Antibody Fv design against a Deinococcus Roadblock/LAMTOR2 domain-containing protein

Target sequence: MTATTSKQTALNDALSALRSTLPELKGVIIATSDGLPVAQTMGAGVDANRVAAMAATALGLGKRINDTLAAGTLTELSVSGTEGQVFLYSCGRGVLAVVTPAVMNLGLLHMEARDTAKVIAMVL

Starting Fv, heavy (HC) and light (LC) chains each numbered sequentially: VH: QVQLQQSGPRLVRPSQTLSLTCAISGDSITNTDVIWSWIRQSPSRGLEWLGRTYYFGDWFNDYAVSVKSRITVNPDTSRNQFTLQLNSVTPEDTALYYCARATRSIEPGGGSYFDYWGQGTLVTVSS VL: QSALTQPASVSGSPGQSITISCTGTSSDVGGGDGVNWYQQHPDKAPKVLLYEVSKRPSGVSSRFSGSKSGNTASLTISGLQAEDQADYHCSSRDKDNQPVFGGGTKLTVL

Co-folded model of the target and the binder:
């Protein structure tokens, strides 16, 4: 159990590294693909259980869209609004959700988040 | 073979705490692929999920809104069991109580389902 | 009362097909594929029949099938047999990923 790093420590370290590289992120959550939160840095008043449930549902819909339109394996999904964006990255048995302000360097975001999602997939 | 064995008192007086234990054999309470839950059943409400605990490097809990202010579900890794504590009971808490294991879906947007159930404990709350 | 609506009772004769409905909202039944069905014989704990709308665990007869359209899920039992007489419960996940159950349906085999 304690040979190197526990799963919780590895997930929290991944979140911290991501937030350090992208300090403008408004929130980050890691959940299982069936909608259970397992790590997060969201603001006060945000219900992590509800966000995790919505993220899992969105990925399920994205998978069905890709299957229907023959776009292959779902890797990520975005929801854009006037005050920000939510990006969901598939992490094997989980999902990484990041919340951004309206204006952000999306190239840097995707590069860092995709790398983080790979780390998370190895933990989950 | 996974087996859930329940124990605890069957009669509880109003305002007291209902405590039940679910002992697990054939699986570990720290299995990261499953969820440990309490569910109750009554003629007036049918099946009602109360709460869960699950392990993923740390322990996580989640409780139904209807009982959230009164419920605690506690894992005990040394005895491979988990408990229900429901405070301040009233006669409306009279029900058949089950512990159950839920598996997790690997499909995005899927859900869990309860694949193993305890034998059930009928708890009566009365003076 | 219960979060999901099922008929209180249904009946059928041996050999017939019957369908039990489970109606929720866009936040639960309509919100994903996390719909399950449980069979419960008298004085026994429930037993899972279907999960993720239509998937059967090992050992469950192919006579049991499931579907979903919009906010309504359906359990169909074909080739009805005497041992199918039981209570049937649907469940889903709600907007907070918590399990919610239907009120249950008593199936009588005539």
């Amino acid at each position: 159990m304690t040979a190197t790093t526990s799963k919780q420590t590895a997930l929290n370290d991944a979140l911290s590294a991501l937030r350090s590289t992208l300090p403008e992120l408004k929130g980050v959550i890691i959940a299982t693909s069936d909608g259970l939160p397992v790590a997060q840095t969201m603001g006060a008043g945000v219900d992590a259980n509800r966000v995790a449930a919505m993220a899992a549902t969105a990925l399920g819909l994205g998978k069905r869209i890709n299957d229907t339109l023959a776009a292959g394996t779902l890797t990520e999904l975005s929801v854009s609004g006037t005050e920000g964006q939510v990006f969901l990255y598939s992490c094997g048995r989980g999902v990484l959700a990041v919340v951004t302000p309206a204006v952000m360097n999306l190239g840097l975001l995707h590069m860092e988040a995709r790398d983080t999602a790979k780390v998370i997939a190895m933990v989950l | 073979q996974v087996q859930l064995q329940q124990s605890g008192p069957r009669l509880v007086r109003p305002s007291q705490t209902l405590s039940l234990t679910c002992a697990i054999s054939g699986d570990s309470i720290t299995n990261t692929d499953v969820i440990w839950s309490w569910i109750r059943q009554s003629p007036s409400r049918g099946l009602e999920w109360l709460g869960r605990t699950y392990y993923f490097g740390d322990w996580f809990n989640d409780y139904a809104v209807s009982v959230k202010s009164r419920i605690t579900v506690n894992p005990d890794t040394s005895r491979n069991q988990f408990t229900l504590q429901l405070n301040s009971v009233t006669p409306e808490d009279t029900a058949l109580y089950y512990c159950a294991r839920a598996t997790r879906s690997i499909e995005p947007g899927g859900g869990s389902y309860f694949d193993y159930w305890g034998q059930g404990t009928l708890v009566t709350v009365s003076s | 009362q219960s979060a999901l609506t099922q008929p209180a009772s249904v009946s059928g004769s041996p050999g017939q097909s019957i369908t039990i409905s489970c109606t929720g909202t866009s936040s639960d039944v309509g919100g994903g594929d996390g719909v399950n069905w449980y069979q419960q014989h008298p004085d026994k704990a429930p037993k899972v029949l279907l999960y993720e709308v239509s998937k059967r665990p090992s050992g469950v007869s192919s006579r049991f099938s499931g579907s979903k359209s919009g906010n309504t899920a359906s359990l169909t039992i074909s080739g009805l047999q005497a041992e199918d007489q039981a209570d049937y419960h649907c469940s889903s996940r709600d907007k907070d990923n918590q399990p919610v159950f239907g009120g249950g349906t008593k199936l009588t085999v005539l």

Nothing here is measured; all structures and effects on binding are computed predictions.

1. In the variant with glutamate in place of HC Ile106, in CDR-H3, predicted recognition of the target improves over the starting design. The isoleucine's backbone hydrogen bond to target Ser33 disappears, HC Arg104 leaves target Leu36, and the glutamate finds no steady partner. The contacts do not explain the gain. This variant becomes the parent.

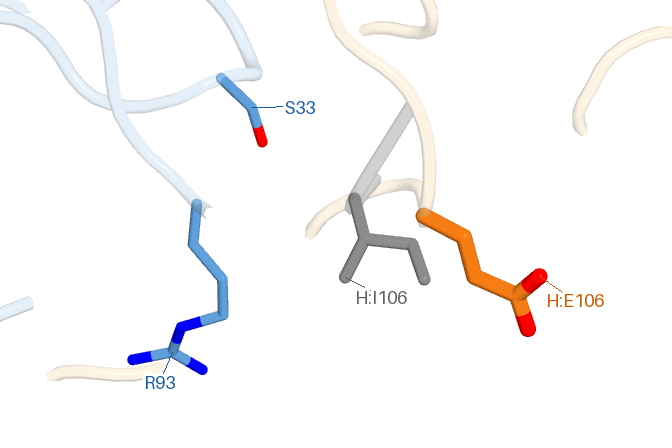
Glutamate (orange) in place of HC Ile106 (gray), with target Ser33 and Arg93 (blue). Each close-up shows one of several predicted models, with close polar atoms joined by dashes; a bond that most other predictions lack is treated as absent in the text.

2. With valine in place of HC Arg104 and isoleucine in place of HC Pro108, both in CDR-H3, computed affinity turns out lower. Isoleucine keeps the contact with target Leu59 and adds Ser33, but valine cannot make arginine's salt bridge to target Asp34. HC Gly109 also loses its backbone hydrogen bonds to target Ser33 and Ala56. Either the missing charge or a shifted loop could be responsible, and the parent stands.

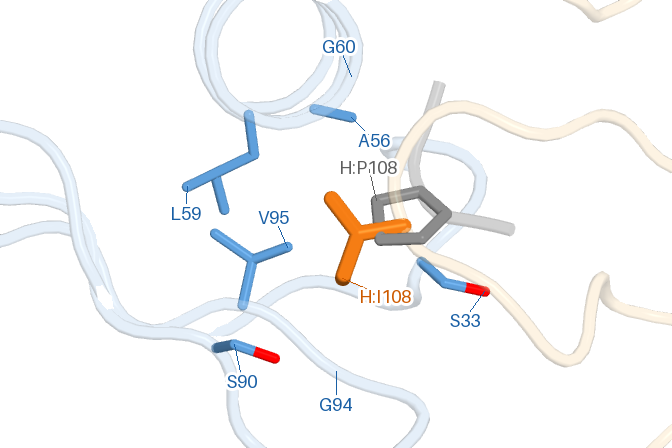
Isoleucine in place of HC Pro108, with target Ser33, Ala56, Leu59 and Val95.

3. With alanine in place of HC Asp33 in CDR-H1 and aspartate in place of HC Phe56 in CDR-H2, the binder is expected to lose affinity relative to the parent. Alanine gives up only a glancing contact with target Arg93. The phenylalanine lies against target Lys7, Leu11, Val38 and Leu124; aspartate forms a salt bridge with Lys7 but abandons both leucines. Lost hydrophobic packing is a plausible cause, though the substitutions are not separated. Neither is kept.

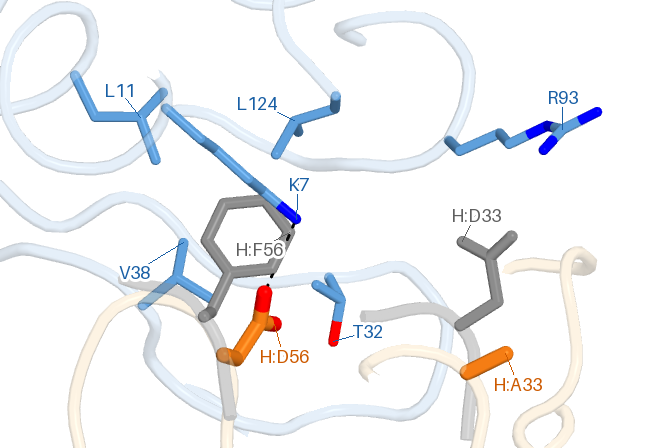
Aspartate in place of HC Phe56 and alanine in place of HC Asp33, with target Lys7, Leu11, Val38, Arg93 and Leu124.

4. With histidine in place of HC Arg104 and phenylalanine in place of HC Pro108, predicted binding stays about level. Histidine holds target Asp34 by a hydrogen bond instead of a salt bridge, while phenylalanine extends from target Leu59 to Ser33, Ser90 and Val95. HC Glu107 loses its salt bridge to target Lys63. Added packing may offset weaker charge pairing, and the parent is unchanged.

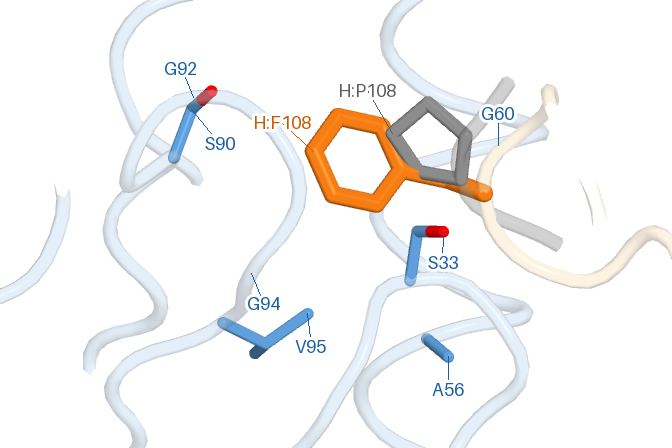
Phenylalanine in place of HC Pro108, with target Ser33, Ser90 and Val95.

5. In the variant with aspartate in place of HC Thr32 in CDR-H1 and glutamate in place of LC Lys95 in CDR-L3, modelled recognition is better than the parent's. Aspartate turns a hydrogen bond with target Lys7 into a salt bridge. Glutamate only grazes target Arg50, but removes a positive charge from beside it. Both changes plausibly suit these basic helical residues, and they are carried forward together.

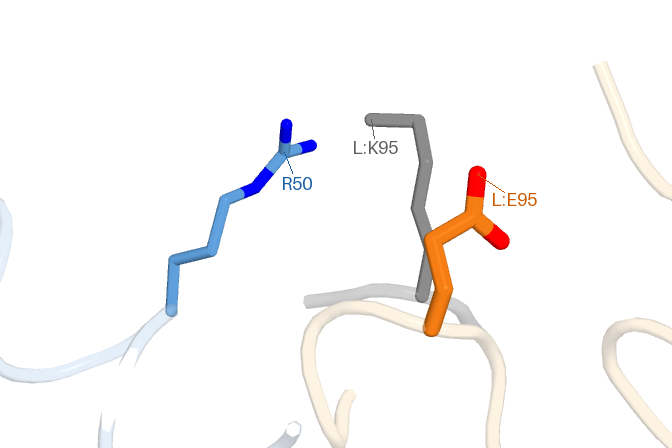
Glutamate in place of LC Lys95, with target Arg50.

6. With glutamine in place of HC Glu106 and lysine in place of HC Gly111, both in CDR-H3, predicted affinity comes out lower. Glutamine gains a hydrogen bond to target Arg93, while lysine, like the glycine, makes little contact. LC Arg93 loses its hydrogen bonds to target Ala53 and Thr57, and LC Asp96 approaches the like-charged target Asp47. These shifts, or the more positive loop, may account for the decline. The parent stays.

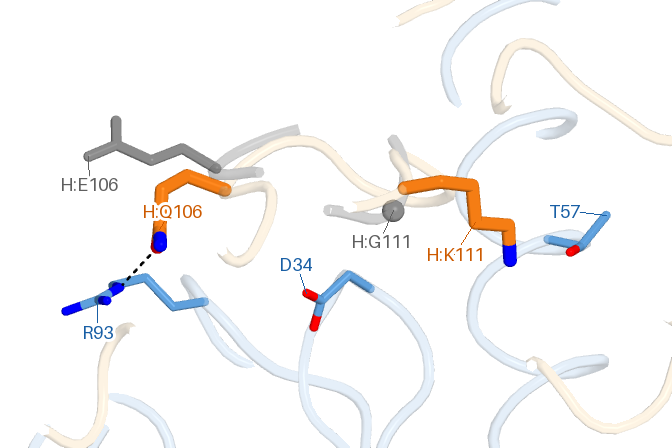
Glutamine in place of HC Glu106 and lysine in place of HC Gly111, with target Asp34, Thr57 and Arg93.

7. With leucine in place of HC Tyr54 in CDR-H2 and aspartate in place of HC Glu107 in CDR-H3, the binder shows a predicted gain in affinity. Leucine still rests on target Leu36 but lacks tyrosine's hydrogen bond to the Pro37 backbone. Either acid at HC 107 only brushes the target. HC Arg52 gains a hydrogen bond to the target Asp34 backbone, HC Ile35 moves from target Leu36 to Asp34, and HC Phe56 reaches target Val123. The smaller leucine may let its neighbours settle, although its effect is not isolated. Both substitutions enter the parent.

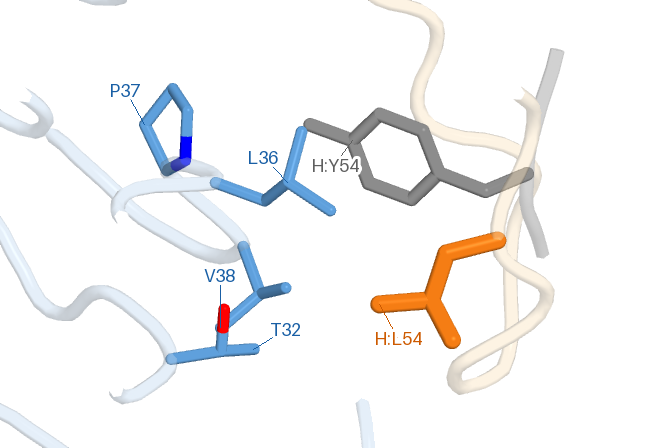
Leucine in place of HC Tyr54, with target Thr32, Leu36, Pro37 and Val38.

8. With leucine in place of HC Arg104, computed binding drops sharply. Arginine lies against target Arg93 despite their like charges; leucine removes that repulsion and contacts target Thr32 and Asp34 as well. However, the contacts just gained by HC Ile35, Arg52 and Phe56 all vanish. A nonpolar side chain beside target Asp34 may disturb this arrangement, and the parent keeps arginine.

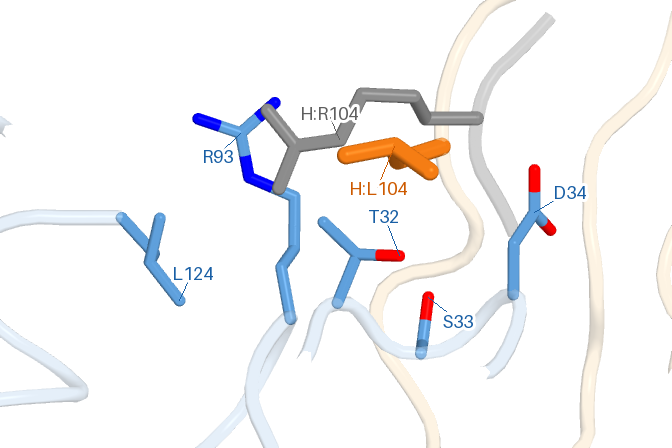
Leucine in place of HC Arg104, with target Thr32, Asp34 and Arg93.

9. In the variant with tryptophan in place of HC Asp33, predicted recognition is poorer than in the parent. The aspartate by now forms a salt bridge with target Arg93, which tryptophan hardly reaches. HC Arg104 and Glu106 also stop packing against that arginine. Charge appears more useful than bulk here, and aspartate remains.

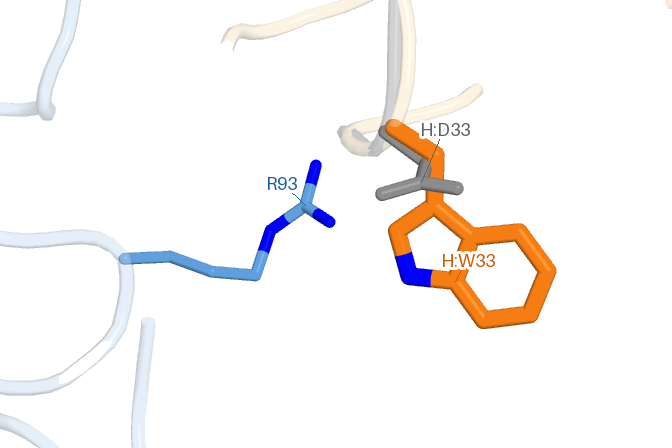
Tryptophan in place of HC Asp33, with target Arg93.

10. With serine in place of HC Asp107, modelled affinity turns out essentially unchanged. Aspartate skims target Ser33 and Lys63, and serine is equally loose against target Ser33 and Gly92. The charge seems dispensable, but the parent is retained.

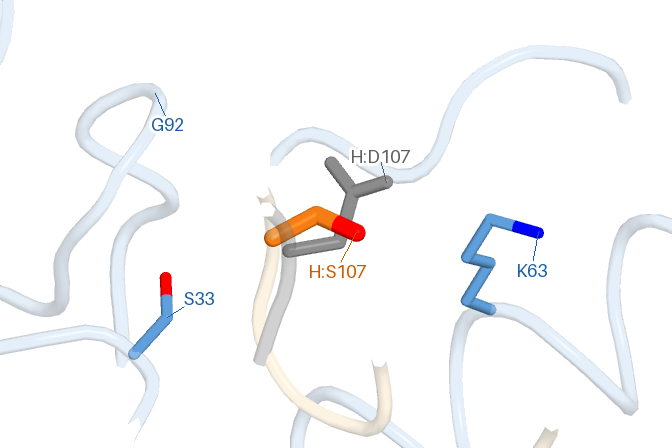
Serine in place of HC Asp107, with target Ser33, Lys63 and Gly92.

11. With tryptophan in place of HC Leu54, the binder is expected to show a large loss in affinity. The ring covers target Pro37 as well as Leu36, and hydrogen bonds appear elsewhere. Yet HC Ile35 and Arg52 release target Asp34, and HC Phe56 leaves target Val123. This resembles the earlier arrangement with tyrosine, suggesting that a large ring hinders its neighbours. Leucine stays.

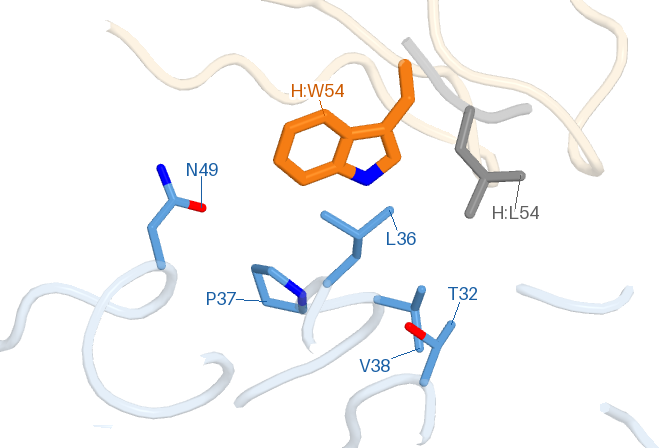
Tryptophan in place of HC Leu54, with target Leu36, Pro37 and Val38.

12. With phenylalanine in place of HC Arg52 in CDR-H2 and valine in place of HC Glu106, predicted binding falls steeply. Phenylalanine trades the hydrogen bond to the target Asp34 backbone for contact with Leu36. Valine trades the salt bridge that glutamate now makes with target Arg93 for a backbone hydrogen bond to Ser33. Either lost polar contact could matter, and neither substitution is kept.

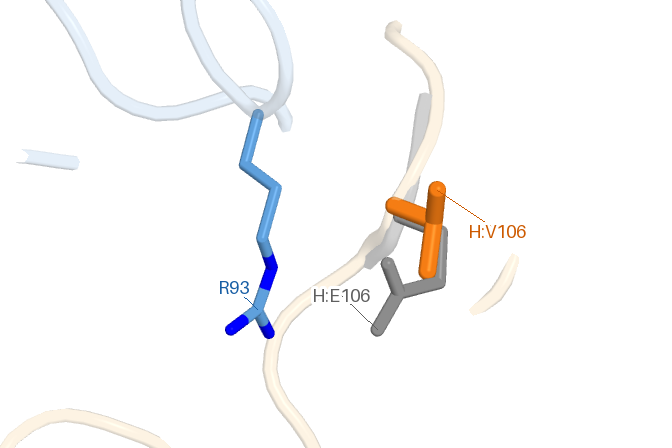
Valine in place of HC Glu106, with target Arg93.

13. In the variant with tyrosine in place of HC Asp107 and leucine in place of HC Gly109, both in CDR-H3, computed recognition roughly equals the parent's. Faint contacts become firmer: tyrosine leans on target Lys63, and leucine on target Thr57, Gly60 and Leu61. Meanwhile HC Arg104, HC Pro108 and LC Asn97 each lose some packing, which may cancel the benefit along this helix. The parent stands.

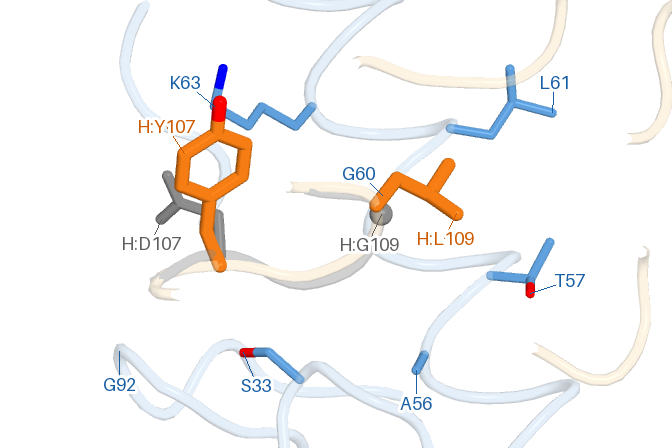
Leucine in place of HC Gly109 and tyrosine in place of HC Asp107, with target Thr57, Gly60, Leu61 and Lys63.

14. With tryptophan in place of LC Gly30, in CDR-L1, predicted affinity comes out about the same. Glycine's backbone hydrogen bond to target Arg64 gives way to a marginal contact, suggesting that this position contributes little. The substitution is not adopted.

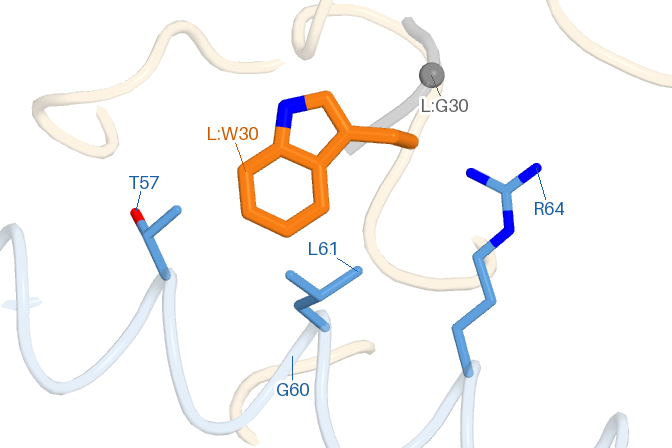
Tryptophan in place of LC Gly30, with target Thr57, Gly60, Leu61 and Arg64.

The best design is variant 7, predicted to bind far better than the start. Its substitutions are HC Asp32, Leu54, Glu106 and Asp107, and LC Glu95.

Final sequence: VH: QVQLQQSGPRLVRPSQTLSLTCAISGDSITNDDVIWSWIRQSPSRGLEWLGRTLYFGDWFNDYAVSVKSRITVNPDTSRNQFTLQLNSVTPEDTALYYCARATRSEDPGGGSYFDYWGQGTLVTVSS VL: QSALTQPASVSGSPGQSITISCTGTSSDVGGGDGVNWYQQHPDKAPKVLLYEVSKRPSGVSSRFSGSKSGNTASLTISGLQAEDQADYHCSSRDEDNQPVFGGGTKLTVL

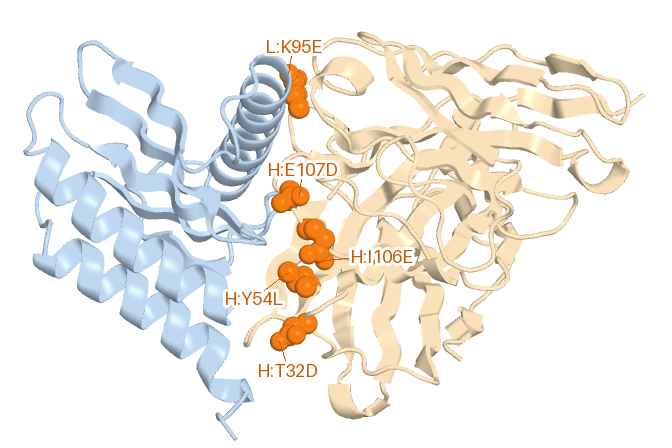
The final complex, with the target pale blue, the binder pale orange and side chains that differ from the start as orange spheres.

The predictions favor acidic side chains facing the target's basic residues: HC Asp32 at target Lys7, HC Asp33 and Glu106 at target Arg93, and LC Glu95 and Asp96 near target Arg50. They also favor HC Phe56 on the hydrophobic patch of target Leu11, Val38, Val123 and Leu124, with a modest aliphatic side chain at HC 54 against target Leu36. Around target Asp34 they favor polar residues, with HC Arg52 bonding to its backbone and arginine, or perhaps histidine, at HC 104. Several of these preferences rest on paired substitutions, and LC Asp96 on its modelled contact alone.

HC 107 and LC 30 appear tolerant, and variants with added bulk at HC 108 or 109 show no net predicted gain. The predictions argue against a large ring at HC 54, an aliphatic residue at HC 104, and removing the acids at HC 33 or 106. Extra contact at one position is a poor guide when it costs the neighbouring residues theirs.